The target was the gliding motility-associated protein GldM C-terminal domain-containing protein from Spirosomataceae, possibly a single domain of it.

Target sequence: MNTATYFLSLVLYYLASLTGNPGTSRFQHCAAAFLGSGMIVNEYTPSGKCSVTMKATGDLSVQTVDLGRAGAKAVEPIAFRIAIRDKDTKTLLSFSGEAMKKIAIEKVLARCKKGDAIILLTTDETYALPHNEIQVQ

Starting nanobody, numbered sequentially along the chain: EVQLQESGGGLVQAGGSLRLSCAASGRTGSIYFRGWFRQAPGKEREFVAEIDIRLGRTYYADSVKGRFTISRDNAKNTVYLQMNSLKPEDTAVYYCAALAAVPDLRYYWGQGTQVTVSS

Modelled complex:
């Protein structure tokens, strides 16, 4: 199985699993979280995981990806919001009320403790962000 | 605005089962998470379970893992909480919740449904 076929299968899998929601638009673009130029998810598959340490630095962004034969390639940053899931209460807390296209991850981590999760929420329903949870280690 | 309506609460003996339902209406297209919280008399509201409506990922409080299951029926715009192996400490008012990201990031709450587990 070549890389392009593998990534296309993943996109179709994610879109199929999401298209059953009443009142939602069909996703037209896949996205991923990036820290600087590096994609955070360890693999762009249904079992992919995202993590950062409390000492992580750099610009956090969400970018659309082109799922080609060379794997997922960043194309364009998109707007997102951040919530933080508290490890103890499991409650989601808003990080900020305004959408953004990038933020220094240090600012987000200042509101986190080890074990929390950073949750990325796109503001446009047409973007799919399947790896939207970043575990803080 | 999002409106949430719980149903399915009641009285049940310890060891029993109960299924809660939460129907959503209004501007539901911006909802990312649907879930359940509970509040016992004299205590703060605590998290029970949540489902990412778009991705299907589920989250549970440690005290209910393995006993409670959250699920969704997107055609009916409804989420369910299947509660098995109920204990007296599960007695509470159960609130369904929805997290919307547009126009701003906030929770919407239902009115609550009483669950009472007798020993």
């Amino acid at each position: 199985m070549n890389t392009a076929t593998y990534f296309l299968s993943l996109v179709l899998y994610y879109l199929a699993s999401l298209t059953g929601n009443p009142g939602t638009s069909r996703f037209q673009h896949c996205a991923a979280a990036f820290l600087g130029s590096g994609m955070i998810v360890n693999e762009y598959t249904p079992s992919g995981k995202c993590s950062v340490t409390m000492k992580a630095t750099g610009d956090l962004s969400v970018q659309t990806v082109d799922l080609g034969r060379a794997g997922a390639k960043a194309v364009e940053p998109i707007a997102f919001r951040i919530a933080i899931r508290d490890k103890d209460t499991k409650t989601l807390l808003s990080f900020s009320g305004e959408a953004m296209k990038k933020i220094a991850i240090e600012k987000v981590l200042a509101r986190c403790k080890k074990g929390d999760a950073i949750i990325l929420l796109t503001t446009d329903e047409t973007y799919a962000l399947p790896h939207n949870e970043i575990q803080v280690q | 605005e999002v409106q949430l309506q719980e149903s399915g609460g009641g009285l049940v003996q310890a060891g029993g089962s109960l299924r809660l339902s939460c129907a959503a209406s209004g501007r539901t297209g911006s909802i990312y998470f649907r879930g359940w919280f509970r509040q016992a008399p004299g205590k703060e509201r605590e998290f029970v379970a949540e489902i990412d409506i778009r991705l299907g990922r589920t989250y549970y409080a440690d005290s209910v893992k393995g006993r409670f299951t959250i699920s969704r029926d997107n055609a009916k715009n409804t989420v369910y909480l299947q509660m098995n192996s109920l204990k007296p400490e599960d007695t509470a008012v159960y609130y369904c919740a929805a997290l919307a990201a547009v126009p701003d990031l906030r929770y919407y709450w239902g009115q609550g449904t009483q669950v009472t587990v007798s020993s």

All structures and binding changes described here were computed, not observed in experiments.

## Trial 1: S30->Q

In the S30->Q variant, predicted recognition of the target was better, and it became the incumbent. The CDR1 serine had made no steady contact, whereas the longer glutamine hydrogen-bonded to target R81, so added reach probably helped. Binder L105 also settled against R81, and binder R54 gained a hydrogen bond to the target's T122 backbone. In exchange, the binder's A101 and P103 backbones let go of R81, and its R57 lost a salt bridge to target E133.

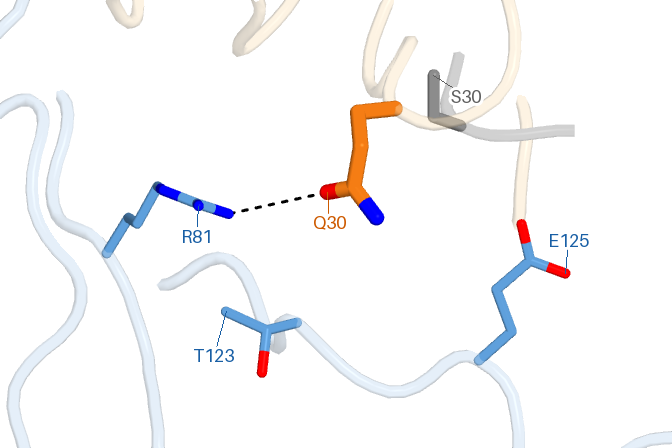
S30->Q near target R81, T123 and E125, with the old side chain gray, the new one orange and target residues blue. In every panel, a dashed line is a polar contact in that particular model; the discussion ignores those that don't recur across predictions.

## Trial 2: L99->K

With L99->K, affinity was predicted to fall sharply. This CDR3 leucine had rested against L92 on a target strand. The variant could not be placed reliably, perhaps because a charged amine is costly to bury against a hydrocarbon side chain.

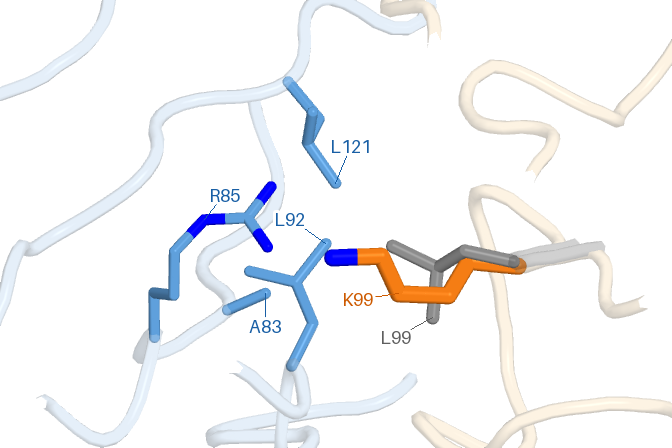
L99->K laid onto the incumbent's pose, with target A83, R85, L92 and L121.

## Trial 3: Y32->R and L105->W

With Y32->R and L105->W, modelled recognition was far poorer than in the incumbent. Y32 in CDR1 had lain against target L121 and hydrogen-bonded to R81 and the T122 backbone, while L105 in CDR3 had contacted target R81, S94 and L121. No dependable binding mode emerged. Arginine may have been repelled by R81, or tryptophan may have been too bulky, but the effects could not be separated.

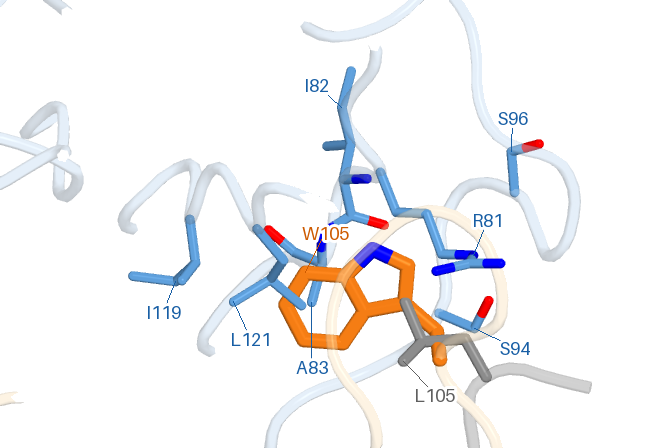
L105->W laid onto the incumbent's pose, with target R81, S94 and L121.

## Trial 4: I53->D and L105->H

Once I53->D and L105->H were introduced, binding was expected to drop far below the incumbent's. I53 in CDR2 had no steady target contact, but L105 had covered target L121, where a polar histidine may fit poorly. The variant's placement was uncertain, and the aspartate could also have disturbed CDR2.

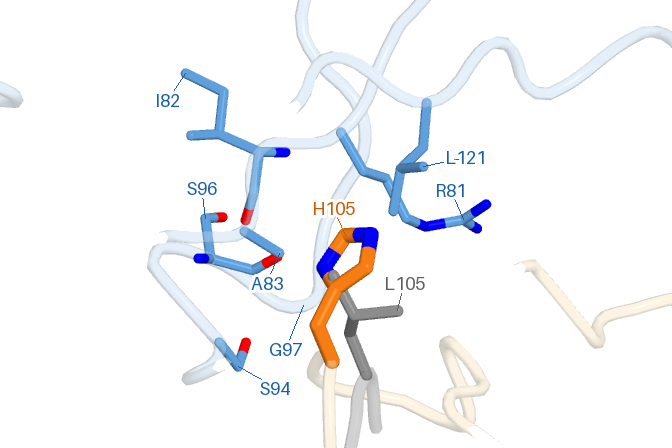
L105->H laid onto the incumbent's pose, with target R81, S94 and L121.

## Trial 5: R54->I and Y107->W

In the variant with R54->I and Y107->W, predicted recognition was much poorer. R54 in CDR2 had hydrogen-bonded to target T122 and lain along E125. Y107 in CDR3 had contacted target T91 and L92 and hydrogen-bonded to the L92 backbone. No reliable complex was obtained. An isoleucine side chain cannot donate hydrogen bonds, a plausible cause, though the larger ring at 107 may have contributed.

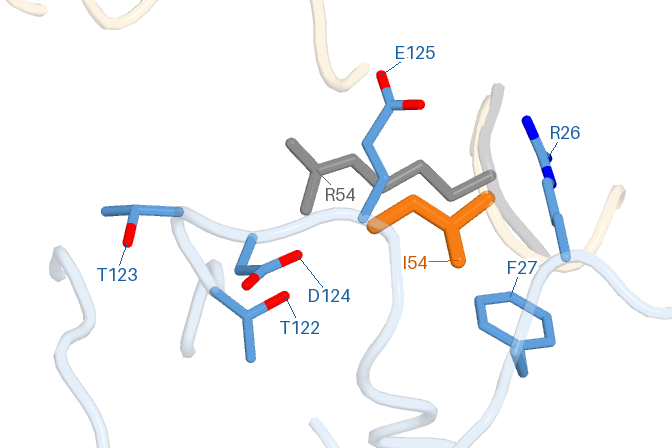
R54->I laid onto the incumbent's pose, with target T122, T123 and E125.

## Trial 6: F33->A and Y107->G

With F33->A and Y107->G, affinity was predicted to decrease steeply. Both binder rings had rested on target L92, and F33 in CDR1 had also reached I119. Removing them together probably stripped too much cover from this hydrophobic patch, and the binder had no well-defined position.

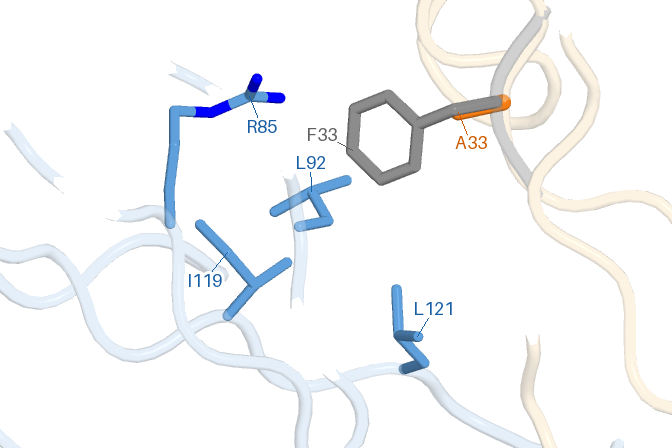
F33->A laid onto the incumbent's pose, with target L92, I119 and L121.

## Trial 7: G29->Y and L105->F

With G29->Y and L105->F, modelled recognition improved over the incumbent, and both substitutions were carried forward. G29 in CDR1 had only grazed target E125, and the tyrosine found no steady partner. F105 kept the leucine's contacts with target R81, S94 and L121, extended to I82 and G97, and hydrogen-bonded to S94 through its backbone. Binder F33 also reached L121. The broad, nonpolar ring seemed to suit this surface, although this trial alone could not assign the credit.

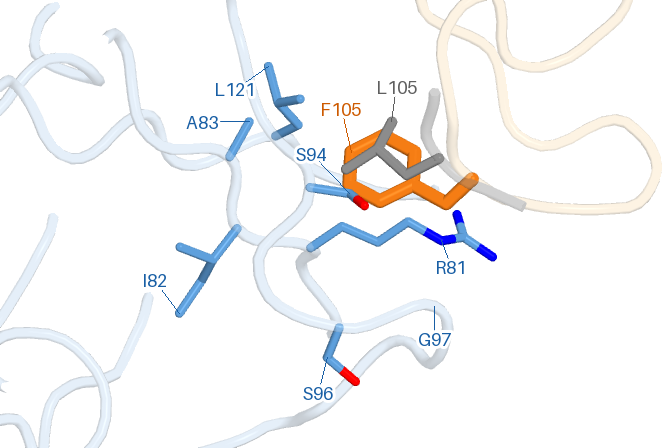
L105->F with target R81, I82, S94, G97 and L121.

## Trial 8: Q30->H

After Q30->H, binding was expected to decrease greatly relative to the incumbent. The glutamine had bonded to target R81, whereas the histidine lay against target E125 and made a backbone hydrogen bond to it. The binder shifted: its Y32 lost R81, its F33 left L121, and its R54 traded the T122 backbone for those of E125 and Y127. Since serine had managed here without any contact, the displacement probably mattered more than the missing glutamine bond.

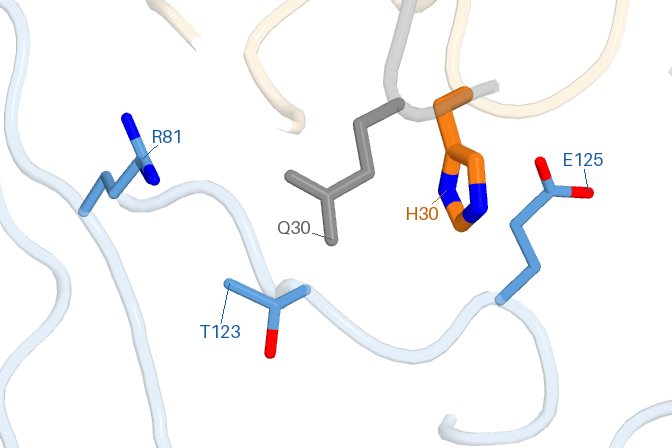
Q30->H with target R81, T123 and E125.

## Trial 9: R54->K and Y107->W

In the variant with R54->K and Y107->W, predicted recognition was poorer. Lysine gave up the arginine's hydrogen bonds to target T122 and bonded to the E125 and Y127 backbones instead. Tryptophan kept the interactions with target L92 but not T91. The binder moved, gaining a salt bridge from its D62 to target K90 while its Q30 lost R81 and its F33 lost L121. Tryptophan was thus compatible with a defined complex, casting suspicion on the isoleucine in trial 5, but this loss could belong to either substitution.

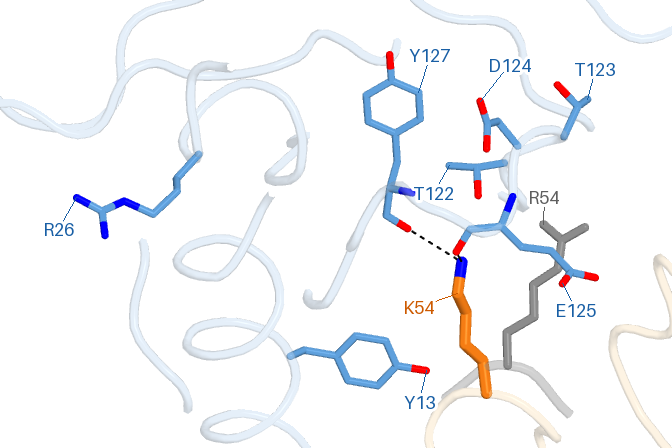
R54->K with target T122, E125 and Y127.

## Trial 10: F105->L

On reverting with F105->L, affinity was predicted to decrease. Leucine still touched target R81, S94 and L121, but lost I82, G97 and the backbone hydrogen bond to S94. Binder F33 also came away from target L121, and binder L55 from P130. Because Y29 stayed in place, this isolated a benefit from phenylalanine, probably through fuller coverage of the target's strands.

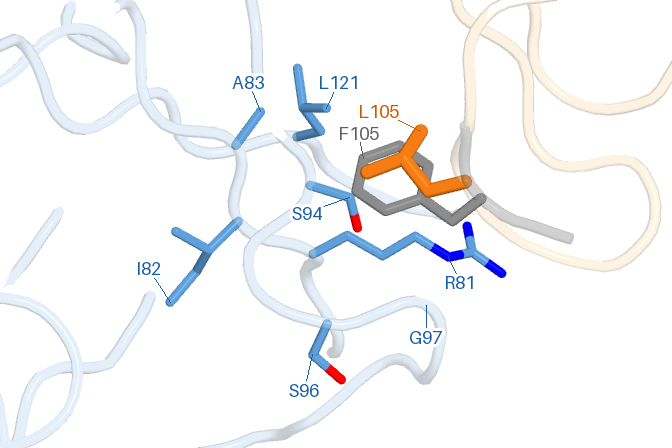
F105->L with target R81, I82, S94, G97 and L121.

## Trial 11: R57->Y and F105->Y

With R57->Y and F105->Y, modelled recognition was far poorer than in the incumbent. R57 in CDR2 had hydrogen-bonded to target N132 and the P130 backbone, while its replacement made no steady contact. The binder docked differently, with Y105 now against target L92 and I119 and hydrogen-bonded to R85 and N132. Either losing the arginine or adding a hydroxyl to the ring at 105 could have unsettled the original arrangement.

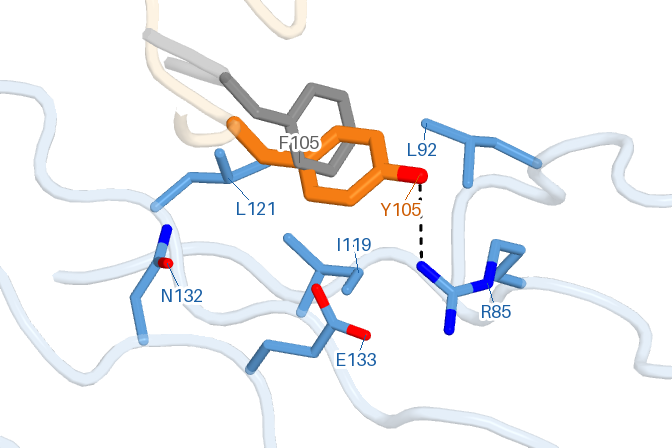
F105->Y, with the incumbent laid onto the new pose, beside target R85, L92, I119 and N132.

## Trial 12: L55->R

Once L55->R was made, binding was expected to increase, and the variant became the incumbent. The CDR2 leucine had simply leaned on target P130. Arginine lay along N132 in the same target loop and hydrogen-bonded to it and to the L129 backbone. A long hydrogen-bond donor appeared to suit this loop's exposed polar groups, enough to outweigh the bond that binder R57 lost to the P130 backbone.

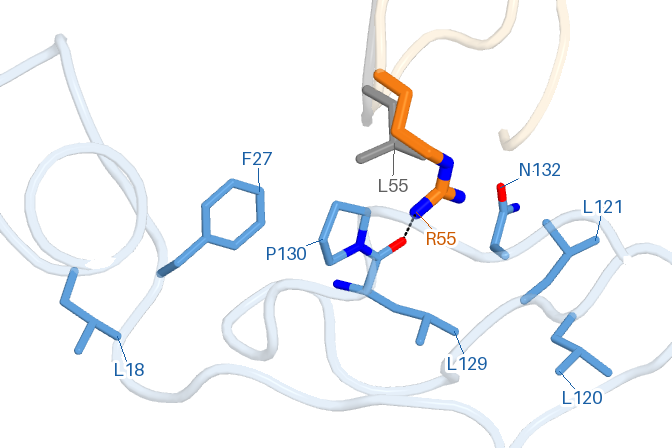
L55->R with target L129, P130 and N132.

## Trial 13: Y32->D

In the Y32->D variant, predicted recognition was much poorer. The tyrosine had combined packing against target L121 with hydrogen bonds to R81 and the T122 backbone. The variant could not be positioned with confidence. Although aspartate might seem a natural partner for R81, it probably lacked the reach and nonpolar surface needed here.

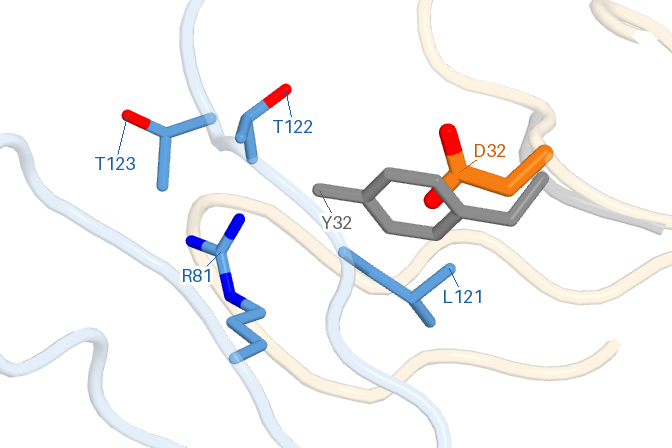
Y32->D laid onto the incumbent's pose, with target R81, L121 and T122.

## Trial 14: F33->L

With F33->L, affinity was predicted to fall steeply. The phenylalanine had spanned target L92, I119 and L121, and with leucine no trustworthy complex emerged. Hydrophobicity alone was apparently insufficient, suggesting that the ring's size and flat shape mattered.

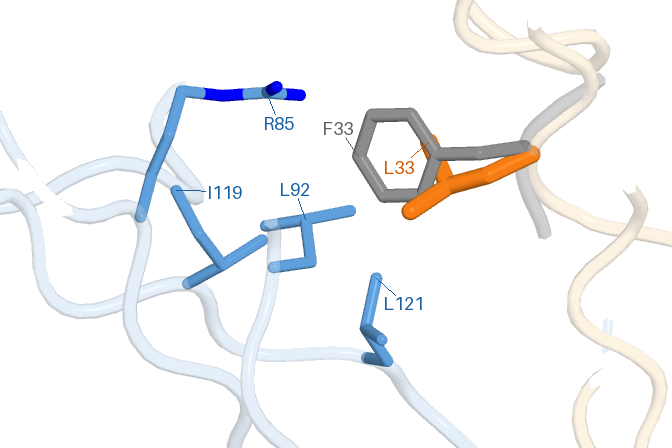
F33->L laid onto the incumbent's pose, with target L92, I119 and L121.

## Trial 15: R106->Y

With R106->Y, modelled recognition was far below the incumbent's. This CDR3 arginine had only brushed target S94, and the tyrosine made no steady contact. The contacts did not explain so large a loss.

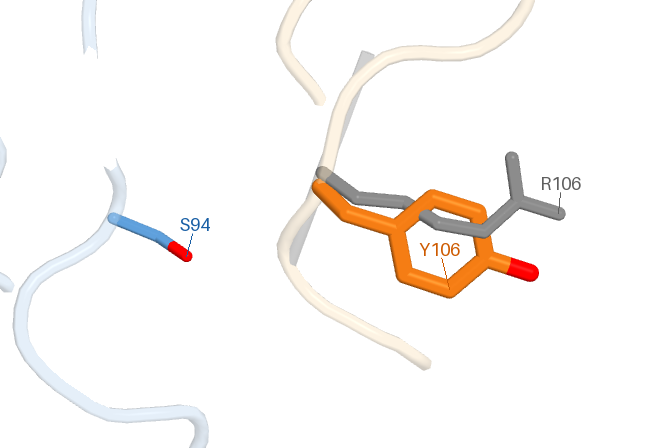
R106->Y beside target S94.

## Trial 16: R55->A

After R55->A, binding was expected to decrease greatly. Alanine lost the arginine's hydrogen bonds to target L129 and N132 and only skimmed L18 and N132. Framework F37 of the binder also lost contact with target T91. The series at position 55 suggested that reaching the target loop mattered, as leucine had, and that hydrogen bonding to it helped further.

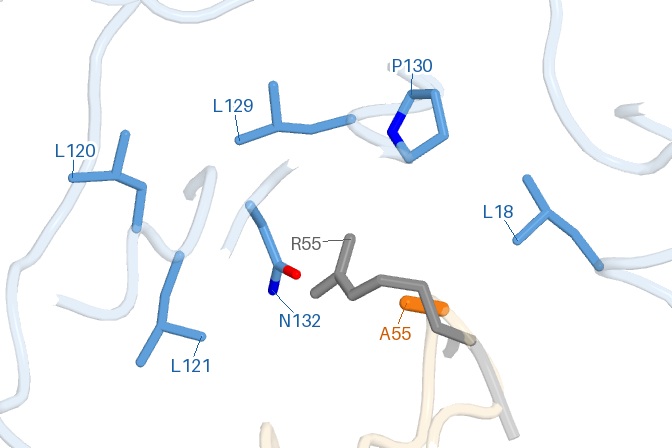
R55->A with target L18, L129, P130 and N132.

## Trial 17: F33->R and A101->G

In the variant with F33->R and A101->G, predicted recognition was much poorer. F33 had covered target L92, I119 and L121, and A101 in CDR3 had touched target R81. The binding mode was left unresolved. A charge on that hydrophobic patch was a likely cause, given the result with leucine, but glycine also removed a contact and may have loosened CDR3.

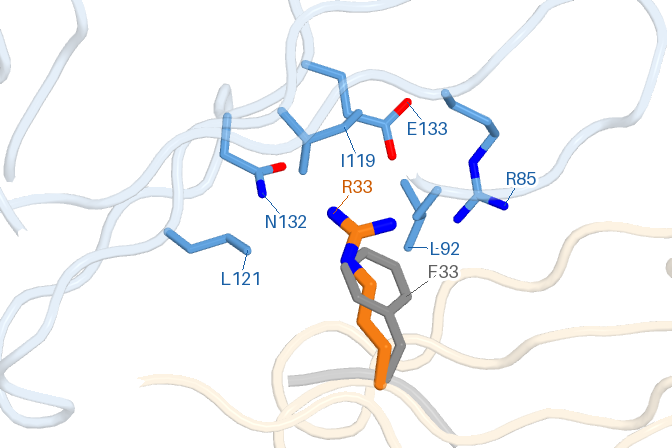
F33->R laid onto the incumbent's pose, with target R85, L92, I119 and L121.

## The best design and what the target favors

The best design came from trial 12 and carried G29->Y, S30->Q, L55->R and L105->F. It had a confidently modelled interface and was predicted to bind far better than the starting nanobody.

Final sequence: EVQLQESGGGLVQAGGSLRLSCAASGRTYQIYFRGWFRQAPGKEREFVAEIDIRRGRTYYADSVKGRFTISRDNAKNTVYLQMNSLKPEDTAVYYCAALAAVPDFRYYWGQGTQVTVSS

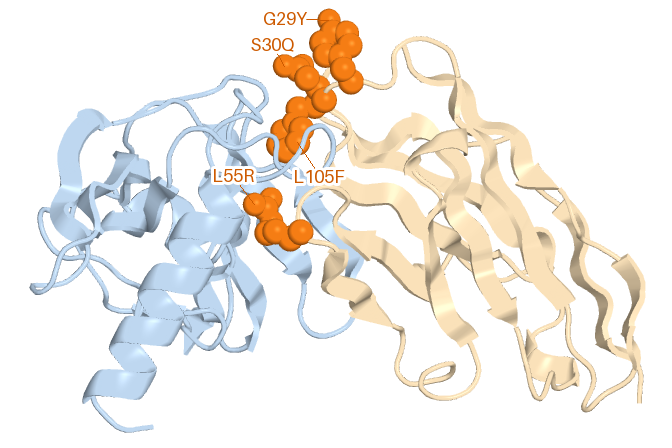
The final complex, with the target pale blue, the binder pale orange and side chains that differ from the start as orange spheres.

The predictions favored hydrophobic and aromatic cover for the target's strands around L92, I119 and L121. On the binder, that meant phenylalanine rather than leucine at both 33 and 105, with L99 and Y107 against target L92. Binder Y32 supplied both a ring for target L121 and hydrogen bonds to R81 and T122.

Around this center, they favored long polar side chains: binder R54 for target T122, and R55 for L129 and N132. Glutamine was the best residue tried at binder position 30, although its bond to R81 was not among the final design's contacts, and Y29 had no demonstrated role. The final model also paired binder E50 with target R85, D62 with K90, and R57 and Y59 with E133, though none of these was tested alone.

The predictions argued against charges at binder positions 32 and 99, smaller side chains at 33 and 55, and histidine at 30. They also favored keeping R106, even though it made almost no contact with the target.